Single-domain antibody variants against an Hpt domain from Comamonadaceae

The target is an Hpt (histidine phosphotransfer) domain-containing protein from Comamonadaceae, and the sequence used may represent only one domain of it. The binding site is a largely helical surface that extends to the N-terminus.

Target sequence: MSTPQEQFRQFLESQRADYRHALPARLQQLQALWTAIDAGAAAPPLGELERLAHTLAGTAGTFGLREVGQAARALEALLAQAGEGGGPLTPGQRAEISRAVAALQDSPRD

The binder is a nanobody (VHH) of 124 residues, with this starting sequence: QVQLVESGGGLVQAGGSLRLSCAASRRTEDIYLLAWFRQAPGKEREFVAKIEWMDGITTYGDSVKGRFTISRDKGKNTVYLQMDSLKPEDTAVYYCAALVLHREGGGYRLHMYWGQGTQVTVSS

In silico complex, binder last:
Amino acid sequence: MSTPQEQFRQFLESQRADYRHALPARLQQLQALWTAIDAGAAAPPLGELERLAHTLAGTAGTFGLREVGQAARALEALLAQAGEGGGPLTPGQRAEISRAVAALQDSPRD
Amino acid sequence: QVQLVESGGGLVQAGGSLRLSCAASRRTEDIYLLAWFRQAPGKEREFVAKIEWMDGITTYGDSVKGRFTISRDKGKNTVYLQMDSLKPEDTAVYYCAALVLHREGGGYRLHMYWGQGTQVTVSS
């Protein structure tokens, strides 16, 4: 009989393939949210984008995708900063966030 | 820190239904997913169903697909397992499990929490 820690490890291993298979759709969702925000959507979902970045930052390393995790953490930090301002994104903030989104999209997935 | 409390287990005749509940003690933004497992005597713990907390995406083990339904109430921090068309081979202790993000040091780690389990017995 396996211990609780062994059961946890086995479960995480079983979830690794699911995580990697779902990742392209999640990155597509993240890109779509940013595209809408950057185009001036009437109710920009900056908080939703931040939440997606947070989840990726918190999970990707566990599933062997360290660069994805690091890029997501950088994006999360920029979004948190932008949210603190409370106003429209500045051109500088948009440029920084666009670069962070691109870096996340380009991160190794293997 | 995270406590999972299962309820709803019991004795039921084959063909019957039960609904299990699992309440989590922590607010939802740190939960990545919740899952049900089961363990029959002498067997390893078997995956039954999971729900991804933010998106609501569900996945089922092959032996329960079509008969069991997992759902969540984010406001109550609770996950449910509706078990229909029960068979004697569904007899087991059913465990709720959660994968939770923890801030540790300079990063995050996933931790798995288990409930104490609830007995489901399906008589023929």

Residues are numbered sequentially along each chain, without an antibody numbering scheme. All structures and binding outcomes here are computed from predicted interfaces, not measured.

In the starting model, binder L33, F37, F47, L99 and M112 surround target F11, while binder Y32, L101, Y108 and L110 cover the stretch from target H54 to F63. CDR2 forms salt bridges with target D18 and R26. Each variant is compared with the parent sequence, the best design up to that point, and all edits are in the binder.

The first variant combines L99W and G106D in CDR3. L99 rests against target F8, F11 and L12, and the G106 backbone hydrogen-bonds to target R73. The pair is predicted to destabilize the complex. W99 retains F8 and F11 but loses L12, while D106 keeps the backbone bond without forming a salt bridge. Binder Y108 gains a hydrogen bond to target H54. Tryptophan may fit this patch less well than leucine, although the loss of glycine could also contribute.

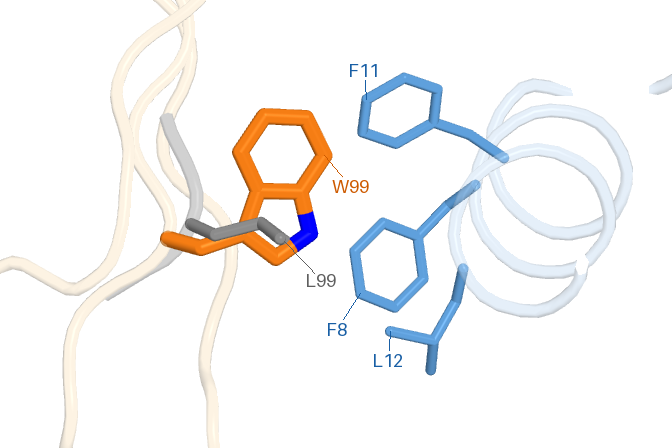
L99W is shown with target F8, F11 and L12, with the old side chain in gray, the new one in orange and target residues in blue. Throughout, dashed lines are the polar contacts of just the one model drawn; the text counts only contacts that most of the models share.

E52W replaces a CDR2 glutamate that forms a salt bridge with target R26, and H111Q changes a CDR3 residue that grazes target F8. The calculation shows little difference, and the parent sequence is retained. W52 lies against target D18, A22 and R26, and Q111 remains peripheral. Binder M54 gains contact with target T55, as do L101 and Y108 with target H54. The added contacts may offset the lost charge pair.

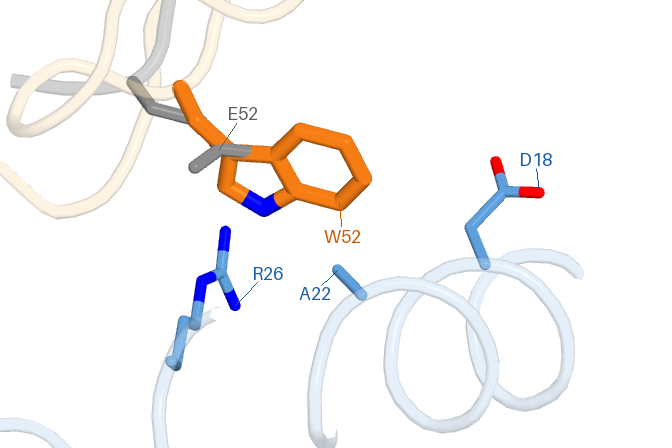
E52W is shown with target D18, A22 and R26.

R103I and Y108F both lie in CDR3, where R103 has no persistent target contact and Y108 covers target H54 and G58. This variant is disfavored by the calculation. F108 reaches target A57 and R73 as well, but the bond from binder G106 to R73 disappears, and I103 makes no lasting contact. The lost bond, or the absence of a hydrogen-bonding group at 108, may outweigh the wider packing.

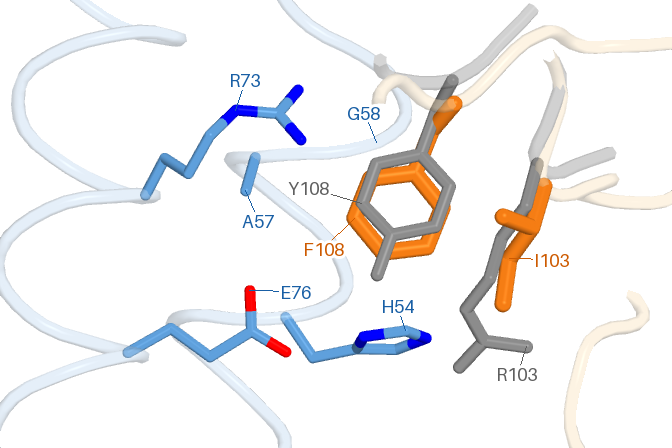
Y108F and R103I are shown with target H54, A57, G58, R73 and E76.

K50W and E52R alter the charges of CDR2. K50 hydrogen-bonds to target Q15 and pairs with D18, while E52 pairs with target R26. By the model, the variant is far less likely to bind. No reliable pose emerges, so new contacts cannot be assigned. Tryptophan cannot reproduce the lysine's salt bridge, and arginine would bring a like charge toward R26; either could account for the result.

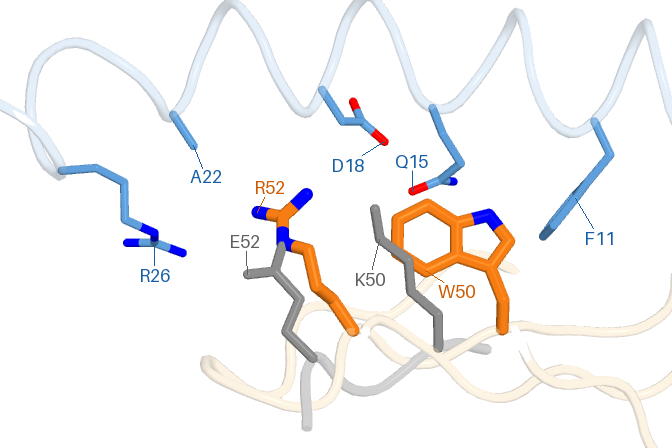
K50W and E52R are shown with target F11, Q15, D18, A22 and R26.

The next edits are Y32R in CDR1 and L101H in CDR3. Y32 contacts target Y19, T55 and T59, and L101 sits over target G58 and T59. Predicted binding is much worse, and the model cannot place the binder with confidence. Putting a charge and a polar ring against this uncharged surface is plausibly costly, but the two effects are not separated.

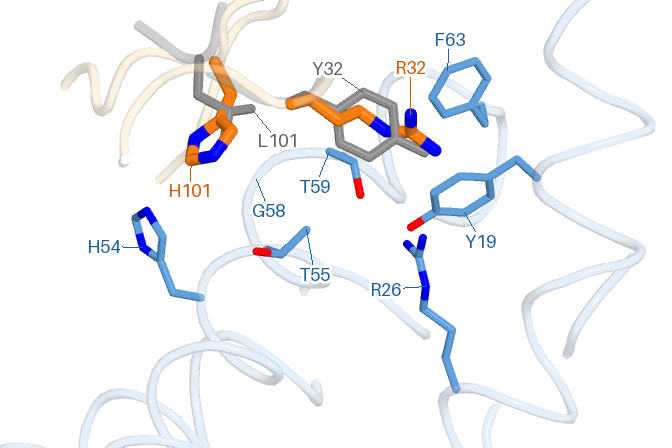
Y32R and L101H are laid onto the earlier design's pose, with target Y19, R26, H54, T55, G58, T59 and F63.

E52L removes the acid paired with target R26, while Y108R replaces the ring over target H54 and G58. Together they leave predicted stability about unchanged and are not carried forward. Binder L52 has no sustained contact, and binder G106 loses its bond to target R73. R108 still covers H54 and G58, hydrogen-bonds to H54 and forms a salt bridge with target E76, which may balance those losses.

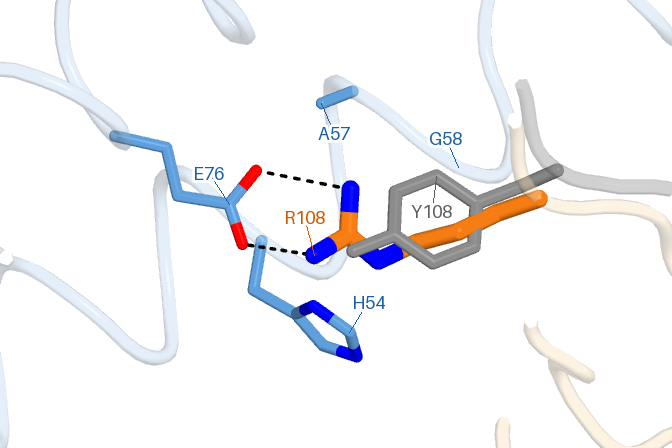
Y108R is shown with target H54, A57, G58 and E76.

D30E lengthens a CDR1 residue at the edge of target H54, and L110P replaces a CDR3 leucine in contact with target T59, T62 and F63. The calculation disfavors the combination. E30 gains a hydrogen bond to H54, but P110 only brushes T62. Proline is short and constrains the backbone, so the lost packing at 110 is the likelier cause.

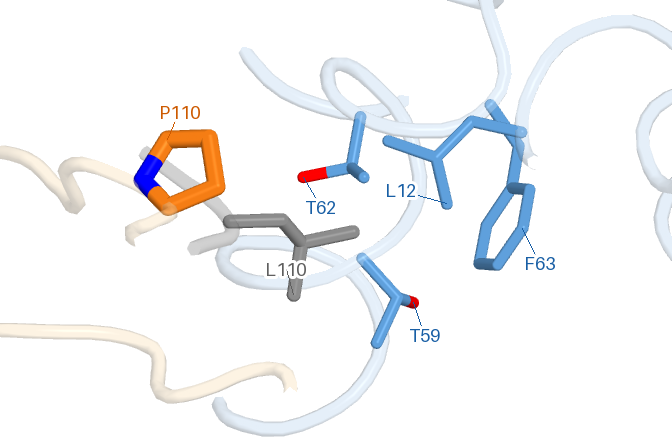
L110P is shown with target L12, T59, T62 and F63.

Within CDR1, E29N changes a residue without regular target contact, and Y32Q replaces the ring against target Y19, T55 and T59. The variant is predicted to bind about as well as the parent sequence, which stays in place. N29 remains disengaged and Q32 keeps only T59. Binder E52 loses its salt bridge, while binder Y108 gains a hydrogen bond to target E76. The ring at 32 therefore appears dispensable in this setting.

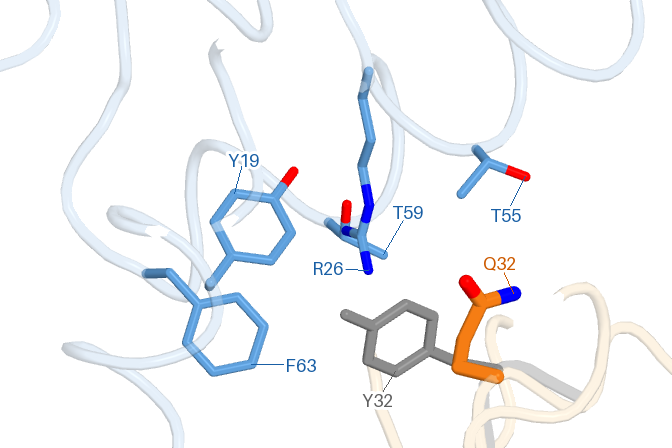
Y32Q is shown with target Y19, R26, T55, T59 and F63.

E52L is next paired with G107V, replacing the partner of target R26 and a CDR3 glycine that lightly touches target R73. The calculation neither favors nor disfavors the pair, and it is not kept. Binder L52 grazes R26, V107 has no consistent contact, and the bond from binder G106 to R73 is lost. Neither that bond nor the salt bridge at 52 seems essential.

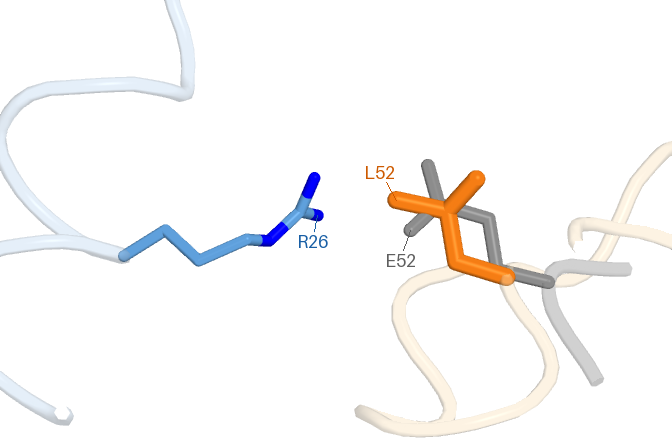
E52L is shown with target R26.

D30N and G107N place amides at marginal positions, beside target H54 and R73 respectively. Predicted binding hardly changes, so the parent sequence stands. N30 remains marginal, and N107 hydrogen-bonds to R73. An exposed hydrogen bond may add little because it competes with water.

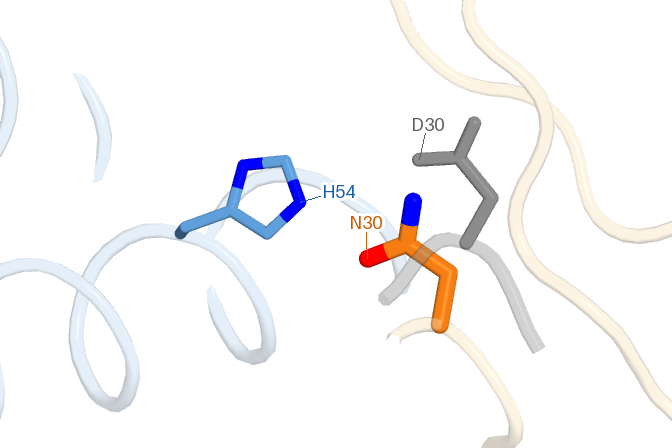
D30N is shown with target H54.

E52I and M54I introduce branched side chains into CDR2, where E52 pairs with target R26 and M54 rests against target R51. The edits are predicted to stabilize the complex, and the variant becomes the parent sequence. I52 only skims R26, whereas I54 contacts both R51 and target L52. Isoleucine is more rigid than methionine, and its added nonpolar contact is a plausible source of the gain, though neither edit is isolated.

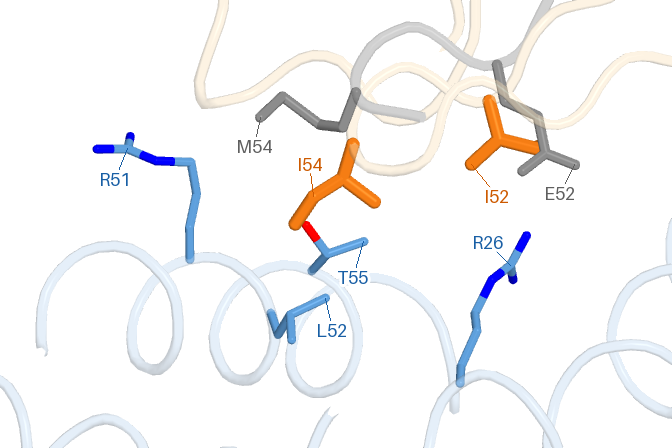
M54I and E52I are shown with target R26, R51, L52 and T55.

On this background, D30R and L34M modify CDR1. D30 now hydrogen-bonds to target H54, and L34 has no stable target contact. The model rates this variant as less likely to bind. R30 keeps a hydrogen bond to H54 and also lies against it, while M34 stays out of the interface. These contacts do not explain the decline.

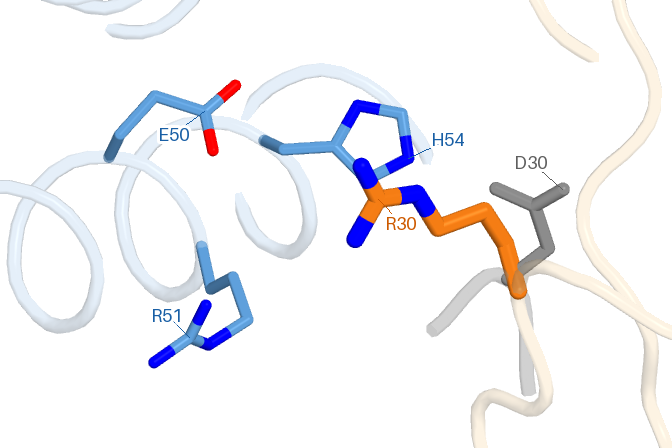
D30R is shown with target E50, R51 and H54.

I52E restores glutamate at the position skimming target R26, and G106W replaces the glycine whose backbone bonds to target R73. The result is predicted to bind worse. The salt bridge returns and the backbone bond persists, but binder I54 loses contact with target L52. Isoleucine at 52 may help position its neighbor. Alternatively, the loop may prefer glycine at 106, since both variants that replace it are disfavored.

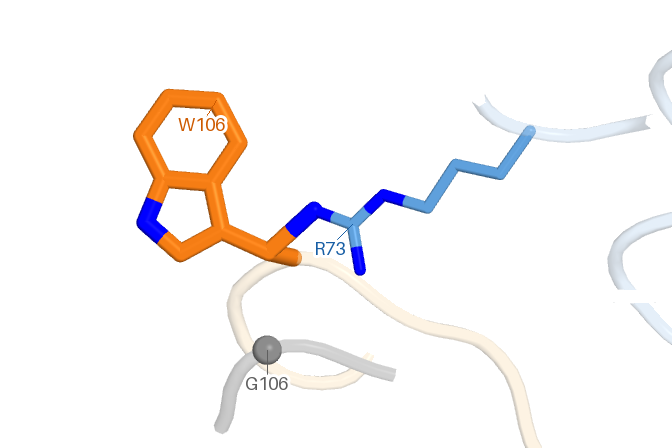
G106W is shown with target R73.

D30R is then combined with L101I. In the parent sequence, D30 hydrogen-bonds to target H54 and L101 contacts target G58. This variant is favored by the calculation and becomes the new parent sequence. R30 makes no persistent contact, but I101 spans target H54, G58 and T59, and binder Y108 gains contact with target E76. Branching near the backbone may suit the shallow surface at G58. The contacts point to L101I, although it is not tested alone.

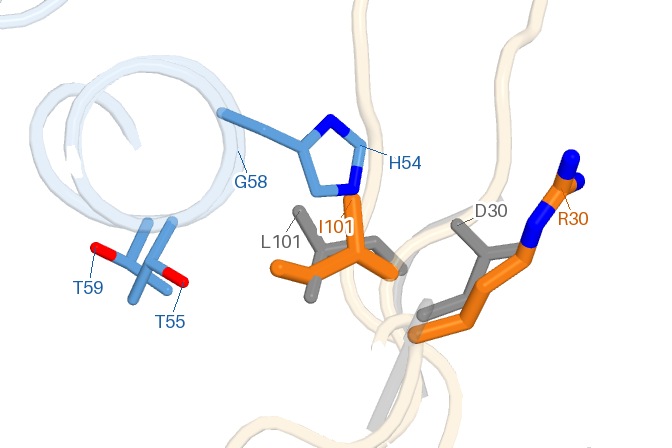
L101I and D30R are shown with target H54, T55, G58 and T59.

L34M and the CDR3 edit R109G change residues that lack lasting target contacts. The predicted stability of the complex is essentially the same, and neither edit is kept. M34 remains away from the target and G109 just reaches target G58, consistent with a minor interface role for both positions.

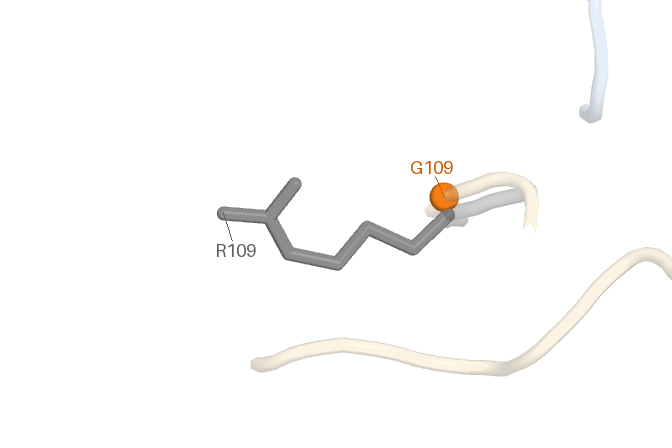
R109G is shown, with no target residue close enough to be drawn.

I54T and L99D put polar groups at two nonpolar contacts: I54 against target R51 and L52, and L99 against target F8, F11 and L12. The pair is predicted to destabilize the complex severely. T54 only grazes target T55, and D99 retains faint contact with F8 and L12. Binder E44 loses its bond to the backbone of target S2, and binder Y108 its packing against target E76. Burying a carboxylate among hydrophobic residues is probably costly, and the lost packing at 54 may add to the penalty.

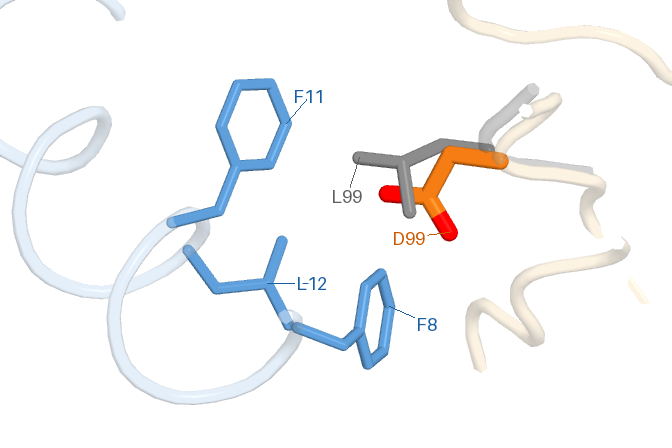
L99D is shown with target F8, F11 and L12.

The best design overall carries D30R, E52I, M54I and L101I. It is predicted to bind far better than the starting design, with a confidently modelled interface.

Final sequence: QVQLVESGGGLVQAGGSLRLSCAASRRTERIYLLAWFRQAPGKEREFVAKIIWIDGITTYGDSVKGRFTISRDKGKNTVYLQMDSLKPEDTAVYYCAALVIHREGGGYRLHMYWGQGTQVTVSS

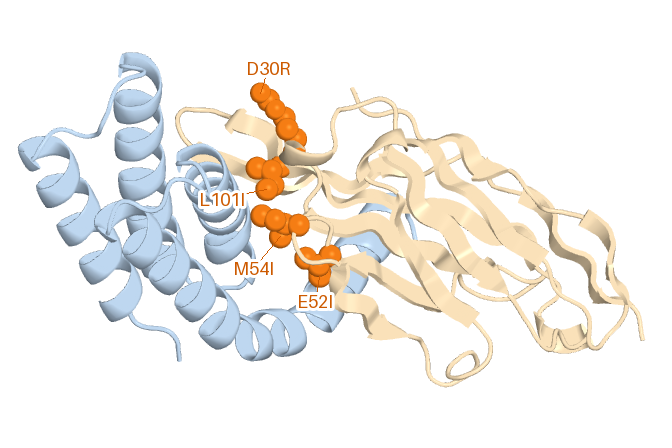
The final complex is shown with the target in pale blue, the binder in pale orange and the side chains that differ from the start as orange spheres.

The predictions favor nonpolar coverage of target F8, F11 and L12, with leucine at binder position 99 supported by L33, F37, F47 and M112. Along target H54 to F63, they favor isoleucine at 101 and leucine at 110, with Y108 supplying both packing and hydrogen bonds to target H54 and E76. Binder Y32 also covers this region, though glutamine is tolerated. In CDR2, they favor isoleucines at 52 and 54, the latter against target R51 and L52, while K50 and D55 retain salt bridges to target D18 and R26.

The disfavored variants, all of which carry paired edits, suggest avoiding charge or extra bulk at 99, proline at 110, threonine at 54 and replacement of G106. The combinations K50W with E52R and Y32R with L101H are strongly disfavored. Overall, the predictions reward well-fitted aliphatic side chains more than additional polar bonds at the rim.